Q: The target is a core-binding (CB) domain-containing protein from Heliorestis acidaminivorans, possibly just one domain of it: MKKLSVTYDSWESAMEDFLFQKESENLRPRTIEDYRSHISRFFRNHPEAFSGSKQALTTAVKEHFSGTKSNNYFNGKLRTLSPFFRWLHSQGVIPCNPLENIKGKKQTNRIVELSTETLKELLQ

The starting design is a 68-residue minibinder: SMSLMEQMRQALIGMLMAMISEYPGDEEAHDLMEEVDAAKSLEQIRATFRKFLGYLPRKAAEVRRANQ

Predicted structure:
Amino acid sequence: MKKLSVTYDSWESAMEDFLFQKESENLRPRTIEDYRSHISRFFRNHPEAFSGSKQALTTAVKEHFSGTKSNNYFNGKLRTLSPFFRWLHSQGVIPCNPLENIKGKKQTNRIVELSTETLKELLQ
Amino acid sequence: SMSLMEQMRQALIGMLMAMISEYPGDEEAHDLMEEVDAAKSLEQIRATFRKFLGYLPRKAAEVRRANQ
């Protein structure tokens, strides 16, 4: 009942409210940037998903994930978008959580760490 | 065994993931990631790689200025 009185004019407004709540969990700023980047890119690429039908939402999610060939990037999308969609659904903003049964993919943390060290050296 | 096209795609993906991991808000790195993911030919992957080679010095300069 309370949640039916809360509406968002835009996906940006909903995202900022979600991020405000995530900030109260003492998350690092880089983690907040990760949420912001993936949520923003999804809705910029699929603006019809925020206020559309269940089918519009599920089609947009399928399209967004189906071409991703990097397991690490896929997992980044899943890790950030899944909590956001769950939260949106719990608020009554979207008709379902389209990612509730999607599993992450295997990733290699060693490659990321090595590339990050090289990148820091190149960017100093 | 992986084709040459897929080998080059995965190499560029790895480098882009390093950038995205360090700078999650870097829109150009995300754009290049989506471009290499969508590539359907070796020539398209080479084109994205050239954009990445131009991006790196620009990003390095940006980071140096931010650290001053």

Where do they meet?

A: The binder's first two helices face a helical stretch of the target bearing Arg30, Arg41 and Arg44, the target's Thr68 to Ser70 loop, and its Asn72 and Tyr73. The binder also reaches the target's leucine-rich C-terminal segment. Structures and binding outcomes alike are a model's predictions, not measurements. Throughout, mutated residues are the binder's, and the partners they touch are the target's.

Q: The first trial is D37N. Asp37, in helix 2, rests against Thr68 and Lys69 and hydrogen-bonds to the Lys69 backbone. What happens?

A: It is expected to hurt, so the starting design remains the current lead. Asn37 bonds to the backbone of Lys69 and Ser70 but leaves Thr68. Losing a negative charge beside the lysine may also count here.

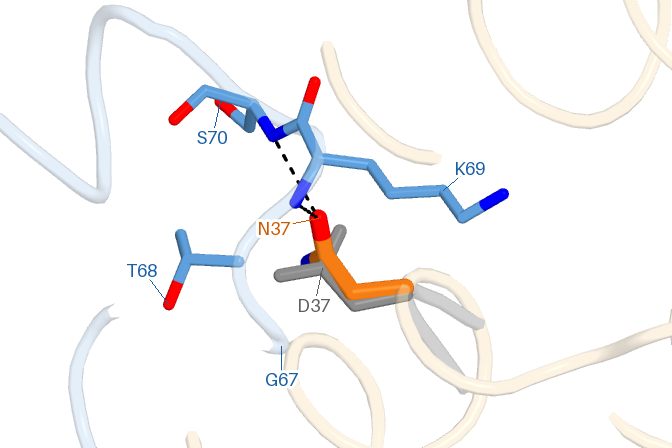
D37N near target Lys69 and Ser70, with the old side chain gray, the new one orange and target residues blue. The close-ups each come from a single predicted structure, whose polar contacts are dashed; the description keeps to bonds found in a majority of the models.

Q: What about I13M, A18D and E22Q in helix 1? Ile13 touches Ser70, Ala18 grazes Leu119, and Glu22 forms a salt bridge with Arg30 and touches Lys120.

A: By the model, this variant is far less likely to bind. It has no reliable placement, and the blame cannot be divided among the three.

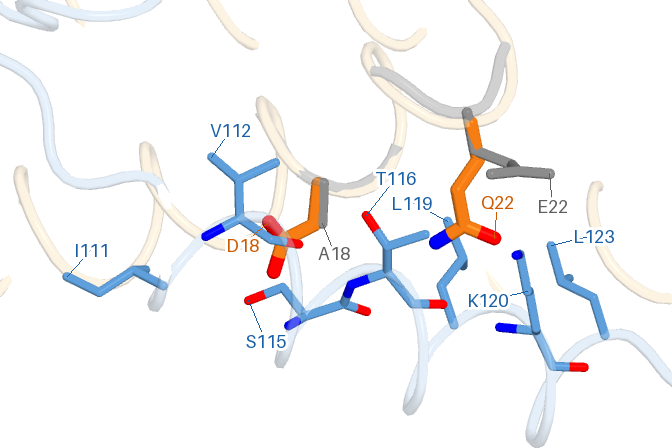
A18D and E22Q overlaid on the earlier pose, near target Leu119 and Lys120.

Q: And G25L? Gly25, in the loop after helix 1, only brushes Glu33 and Ser37.

A: That is expected to help, and it becomes the current lead. Leu25 lies against Glu33, Arg36 and Ser37, probably covering surface that glycine leaves open.

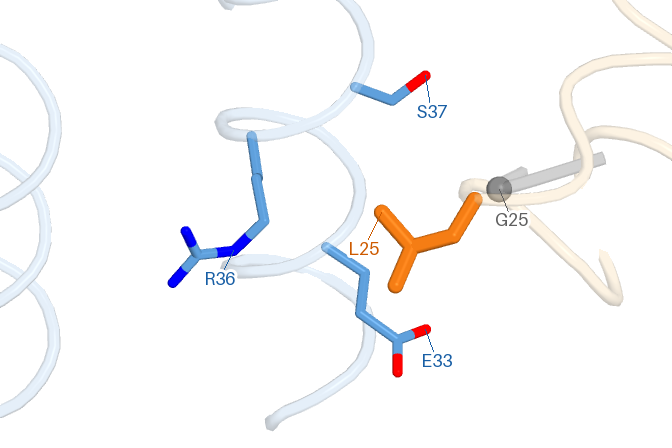
G25L beside target Glu33, Arg36 and Ser37.

Q: How does D37F fare, replacing the aspartate that sits on Thr68 and Lys69?

A: Predicted binding falls sharply, and it is not kept. The model cannot settle on a pose, so contacts offer no explanation.

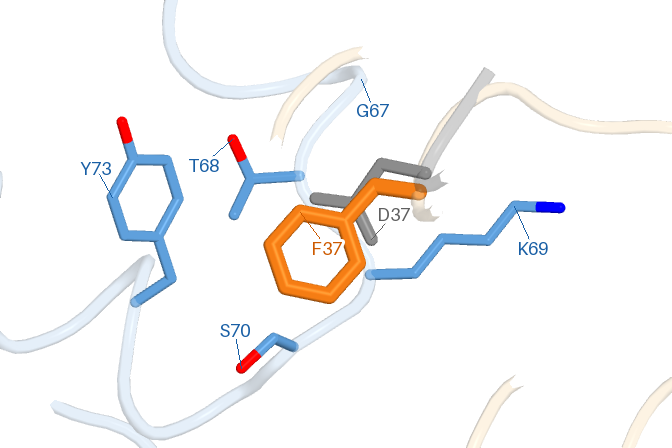
D37F overlaid on the earlier pose, near target Thr68, Lys69 and Tyr73.

Q: Met17, in helix 1, leans on Asn72 and Tyr73. What does M17E do?

A: The model expects it to hurt badly. Glu17 hydrogen-bonds to Ser70 and Asn72 and pairs with Arg110, but leaves Tyr73, while the binder's Glu22 loses its salt bridge to Arg30. In this design, the losses seem to outweigh the gains.

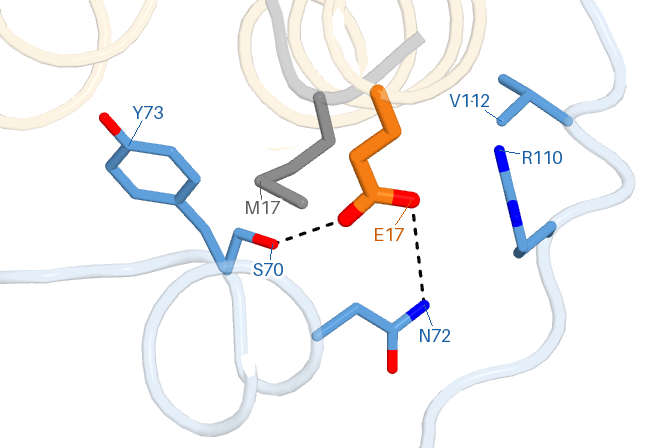
M17E among target Ser70, Asn72, Tyr73 and Arg110.

Q: Ala11, also in helix 1, has no consistent partner. What about A11Y?

A: Binding becomes more likely, by the model, and Tyr11 joins Leu25 in the current lead. The ring reaches Leu114, and the binder's Leu4 now meets Thr118. A larger side chain plausibly bridges a gap to this hydrophobic segment.

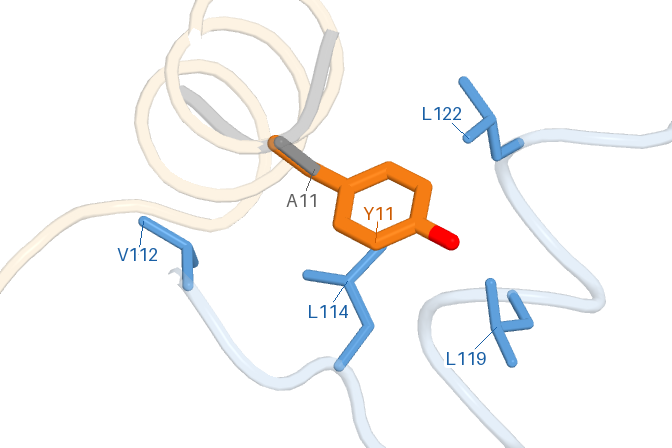
A11Y facing target Val112, Leu114, Leu119 and Leu122.

Q: Next come M33H, R46K and L53I. Met33 rests on Tyr73. In helix 3, Arg46 makes a salt bridge and a backbone hydrogen bond to Glu121 and touches Leu122, while Leu53 skims Leu123.

A: Together they are expected to hurt greatly, and no dependable pose emerges. Lysine keeps the charge but not arginine's hydrogen-bonding geometry, though any of the three could be responsible.

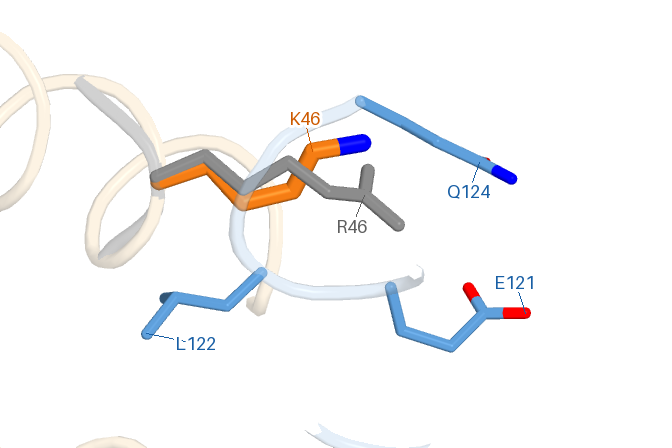
R46K overlaid on the earlier pose, near target Glu121 and Leu122.

Q: What of D37F with Tyr11 present? Asp37 now bonds to the backbone of both Lys69 and Ser70.

A: Again the variant is much less likely to bind, by the model, and its placement is uncertain. Tyr11 does not rescue it.

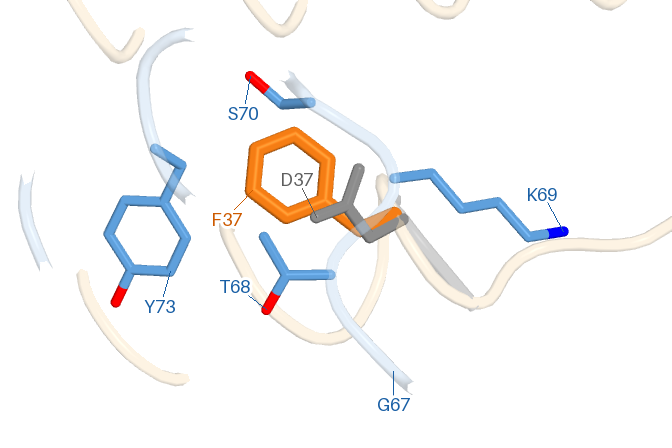
D37F overlaid on the earlier pose, near target Lys69, Ser70 and Tyr73.

Q: And H30D, D31F and E34K in helix 2? His30 hydrogen-bonds to Ser37 and Tyr73 and touches Arg41, while Asp31 and Glu34 both form salt bridges with Arg41.

A: A large loss is predicted. The binder shifts: Asp30 meets Pro83, Phe31 has no lasting partner, and Lys34 pairs with Glu25 near Lys22. Removing two acids and adding a lysine probably suits the Arg41 patch poorly, although no mutation is isolated.

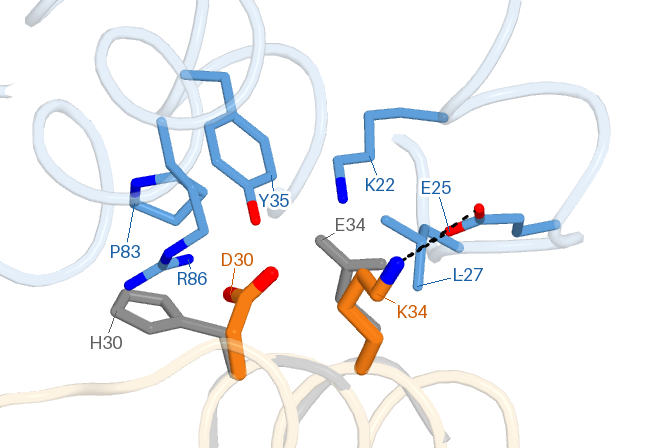
H30D and E34K with target Lys22, Glu25, Leu27 and Pro83.

Q: How does M17E do alongside Tyr11, with Met17 still on Asn72 and Tyr73?

A: It is once more expected to hurt considerably. Glu17 bonds to Ser70 and Asn72, but has neither the Tyr73 contact nor a bridge to Arg110, which may leave its charge poorly compensated.

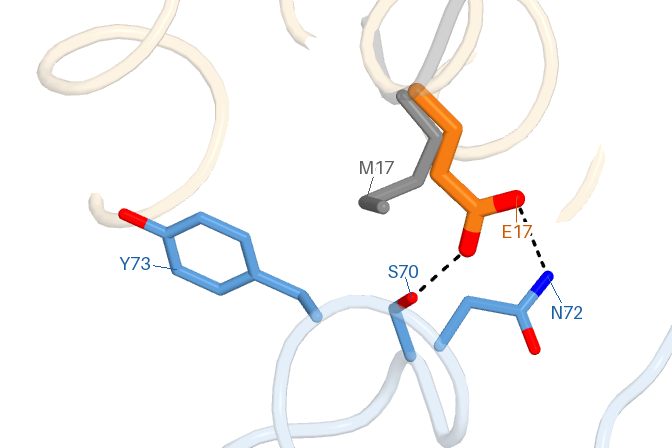
M17E beside target Ser70, Asn72 and Tyr73.

Q: What about Y11V, M19Q and L25G? Tyr11 touches Leu114, Met19 has no regular partner, and Leu25 covers Glu33, Arg36 and Ser37.

A: The model makes binding far less likely. Val11 touches Leu114 and Leu122, Gln19 finds nothing, and Gly25 hardly reaches Ser37. The pose moves, and the binder's Ile20 leaves Tyr73. Shrinking two contacting side chains may contribute.

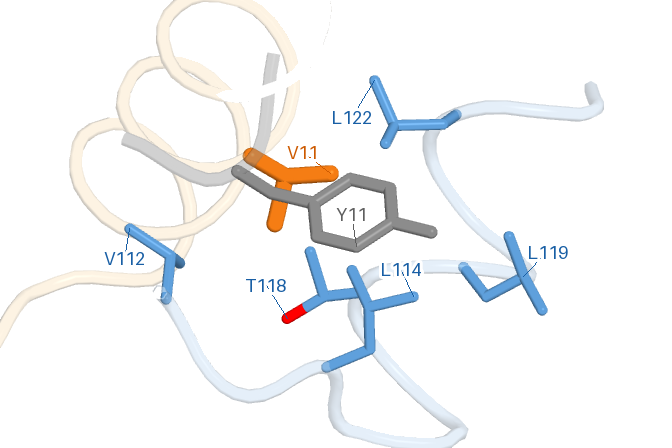
Y11V near target Leu114 and Leu122.

Q: And L25G alone, removing the side chain that lies on Glu33, Arg36 and Ser37?

A: That is also expected to hurt severely, with no trustworthy pose. This design apparently depends on Leu25, which stays in the current lead.

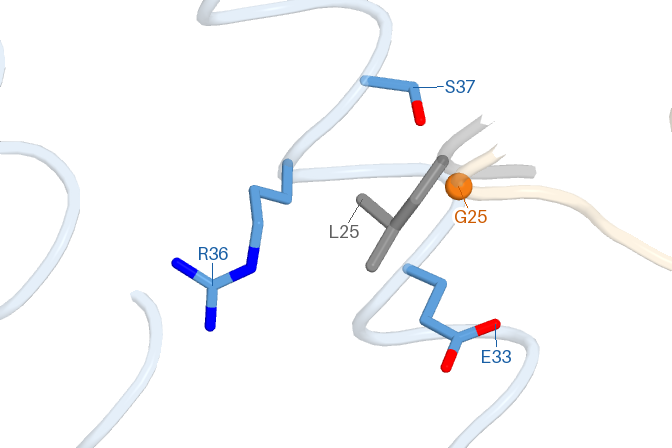
L25G beside target Glu33, Arg36 and Ser37.

Q: Asp31 pairs with Arg41. What does D31Q do?

A: Predicted binding drops steeply. Neutral Gln31 scarcely contacts Arg41, suggesting that the charge matters and polarity alone is insufficient.

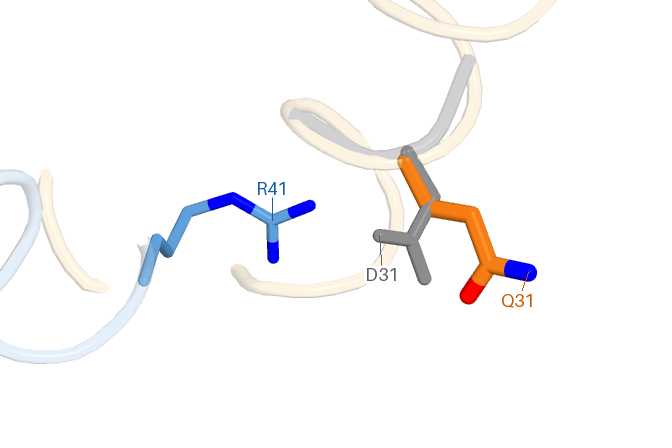
D31Q opposite target Arg41.

Q: What about M17D, at the residue resting on Asn72 and Tyr73?

A: By the model, it is much less likely to bind. Asp17 keeps only a hydrogen bond to Ser70, and the binder's Asp37 loses its own bond there. The short acid probably cannot replace methionine's packing.

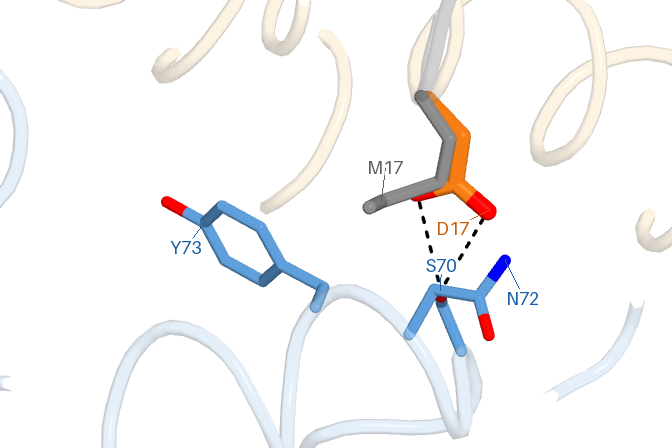
M17D near target Ser70, Asn72 and Tyr73.

Q: Arg50, in helix 3, hydrogen-bonds to the backbone of Gln124. And R50Q?

A: It is expected to make little difference, and the current lead stands. Gln50 bonds to the backbone of Leu122 and Leu123 instead, so a neutral donor seems adequate.

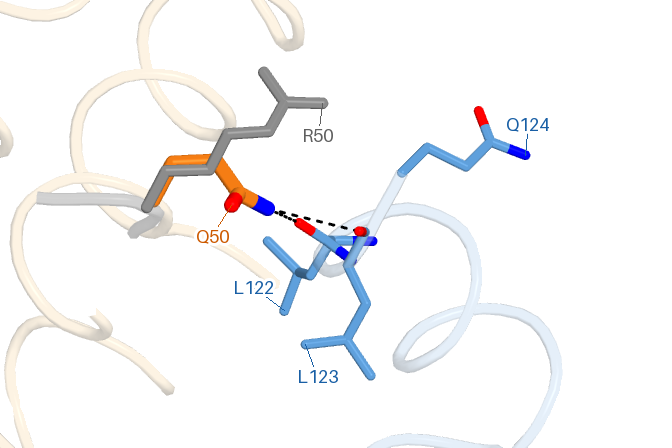
R50Q beside target Leu122, Leu123 and Gln124.

Q: Now M17E, L25G and D37F come together. Met17 touches Asn72 and Tyr73, Leu25 touches Glu33, Arg36 and Ser37, and Asp37 holds the Thr68 to Ser70 loop. What results?

A: The combination is expected to help and becomes the current lead, although each mutation alone is predicted to do great harm to the same parent. Glu17 bonds to Ser70 and Asn72 and forms a salt bridge with Arg110. Phe37 lies across Thr68, Lys69, Ser70 and Tyr73, with a backbone hydrogen bond to Lys69. Gly25 makes only slight contact. Perhaps the ring replaces the packing that Met17 supplied at Tyr73 while glycine lets the binder adjust, but that is inference.

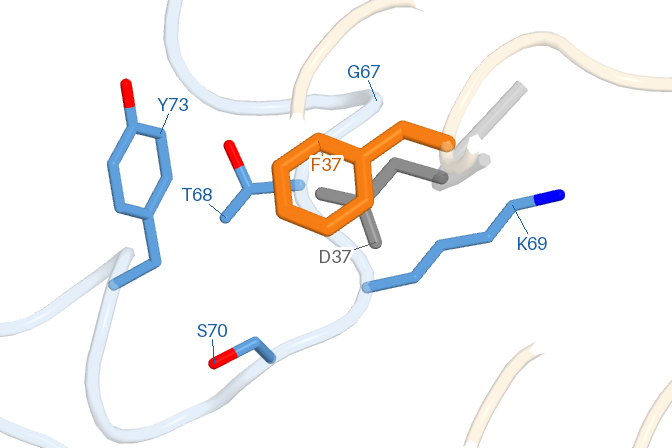
D37F against target Thr68, Lys69, Ser70 and Tyr73.

Q: What about M8I, Y11I and G14E? Met8 touches Thr118, Glu121 and Leu122. Tyr11 now contacts Val112, Leu114, Leu119 and Leu122, and Gly14 just reaches Arg110.

A: Predicted binding is essentially unchanged, so they are not adopted. Ile8 keeps only Leu122, and Ile11 keeps Val112 and Leu114. Glu14 meets Ile111 and Val112, bonding to the latter's backbone, which may offset the reduced packing.

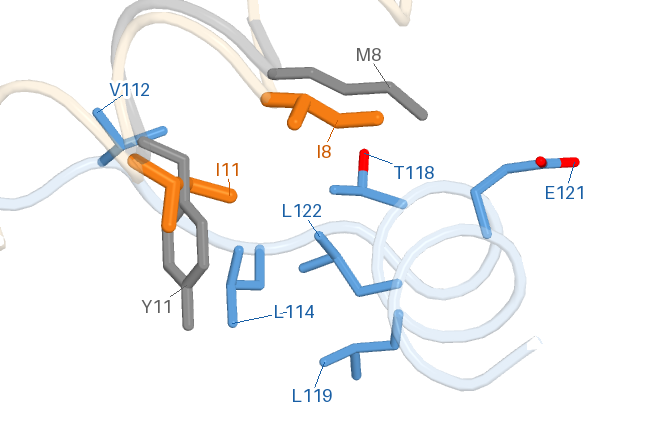
Y11I and M8I near target Val112, Leu114 and Leu122.

Q: And H30L, D31Q and E34V? His30 bonds to Ser37 and Tyr73, Asp31 pairs with Arg41, and Glu34 now pairs with Lys77.

A: These are expected to hurt a great deal, and the model finds no convincing pose. All three side chains lose their hydrogen bonds or salt bridges, a plausible cause, though their separate shares are unknown.

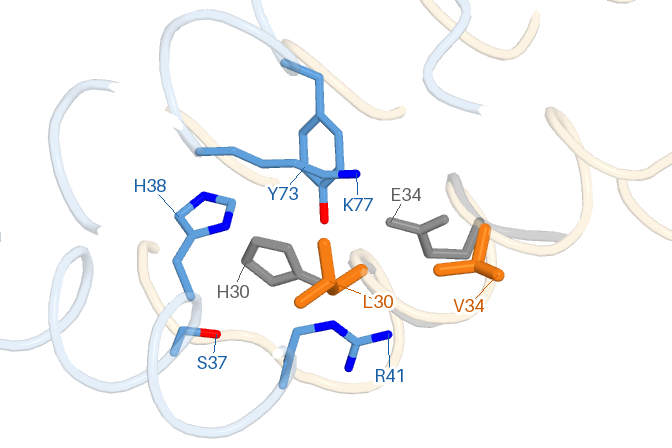
H30L and E34V overlaid on the earlier pose, near target Ser37, Tyr73 and Lys77.

Q: Phe37 spans Thr68, Lys69, Ser70 and Tyr73. What does F37N do?

A: Binding is less likely, by the model. Asn37 touches Thr68 and Lys69 and bonds to the loop's backbone, but misses Tyr73, and the binder's Glu34 switches from Lys77 to Arg41. This supports a role for the ring in this design.

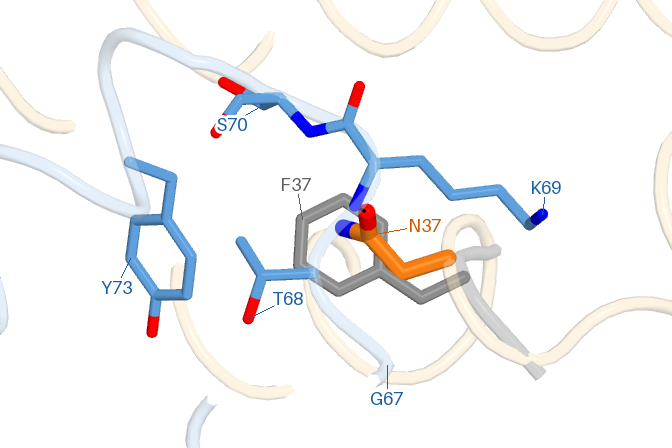
F37N beside target Thr68, Lys69, Ser70 and Tyr73.

Q: Which design comes out best?

A: The one carrying A11Y, M17E and D37F, with glycine restored at position 25: SMSLMEQMRQYLIGMLEAMISEYPGDEEAHDLMEEVFAAKSLEQIRATFRKFLGYLPRKAAEVRRANQ

By the model, it is far more likely to bind than the starting design, and its interface is confidently predicted.

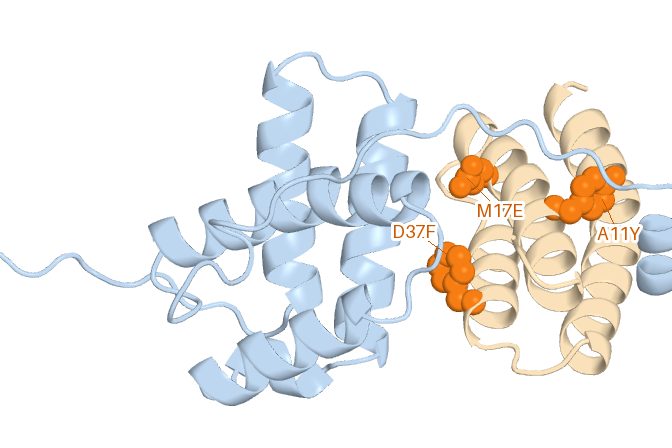
The final complex, with the target pale blue, the binder pale orange and side chains that differ from the start as orange spheres.

Q: What does this target want from a binder?

A: The predictions favor acids facing its basic residues: binder Asp31 and Glu27 at Arg41, Glu34 at Lys77, and Glu22 at Arg30. Asp31 has the most direct support. They also favor keeping binder His30 bonded to Ser37 and Tyr73, with Ile20 and Met33 against that tyrosine.

The target's hydrophobic segment around Leu114 and Leu122 suits a large side chain at binder position 11, flanked by Met8 and Phe49. Binder Arg46 pairs with Glu121, while position 50 accepts arginine or glutamine.

Binder positions 17, 25 and 37 are best chosen together. The model prefers glutamate, glycine and phenylalanine, ahead of methionine, leucine and aspartate. It disfavors taking just one of those three mutations, placing aspartate at 17 or asparagine at 37, and stripping the acids from helix 2.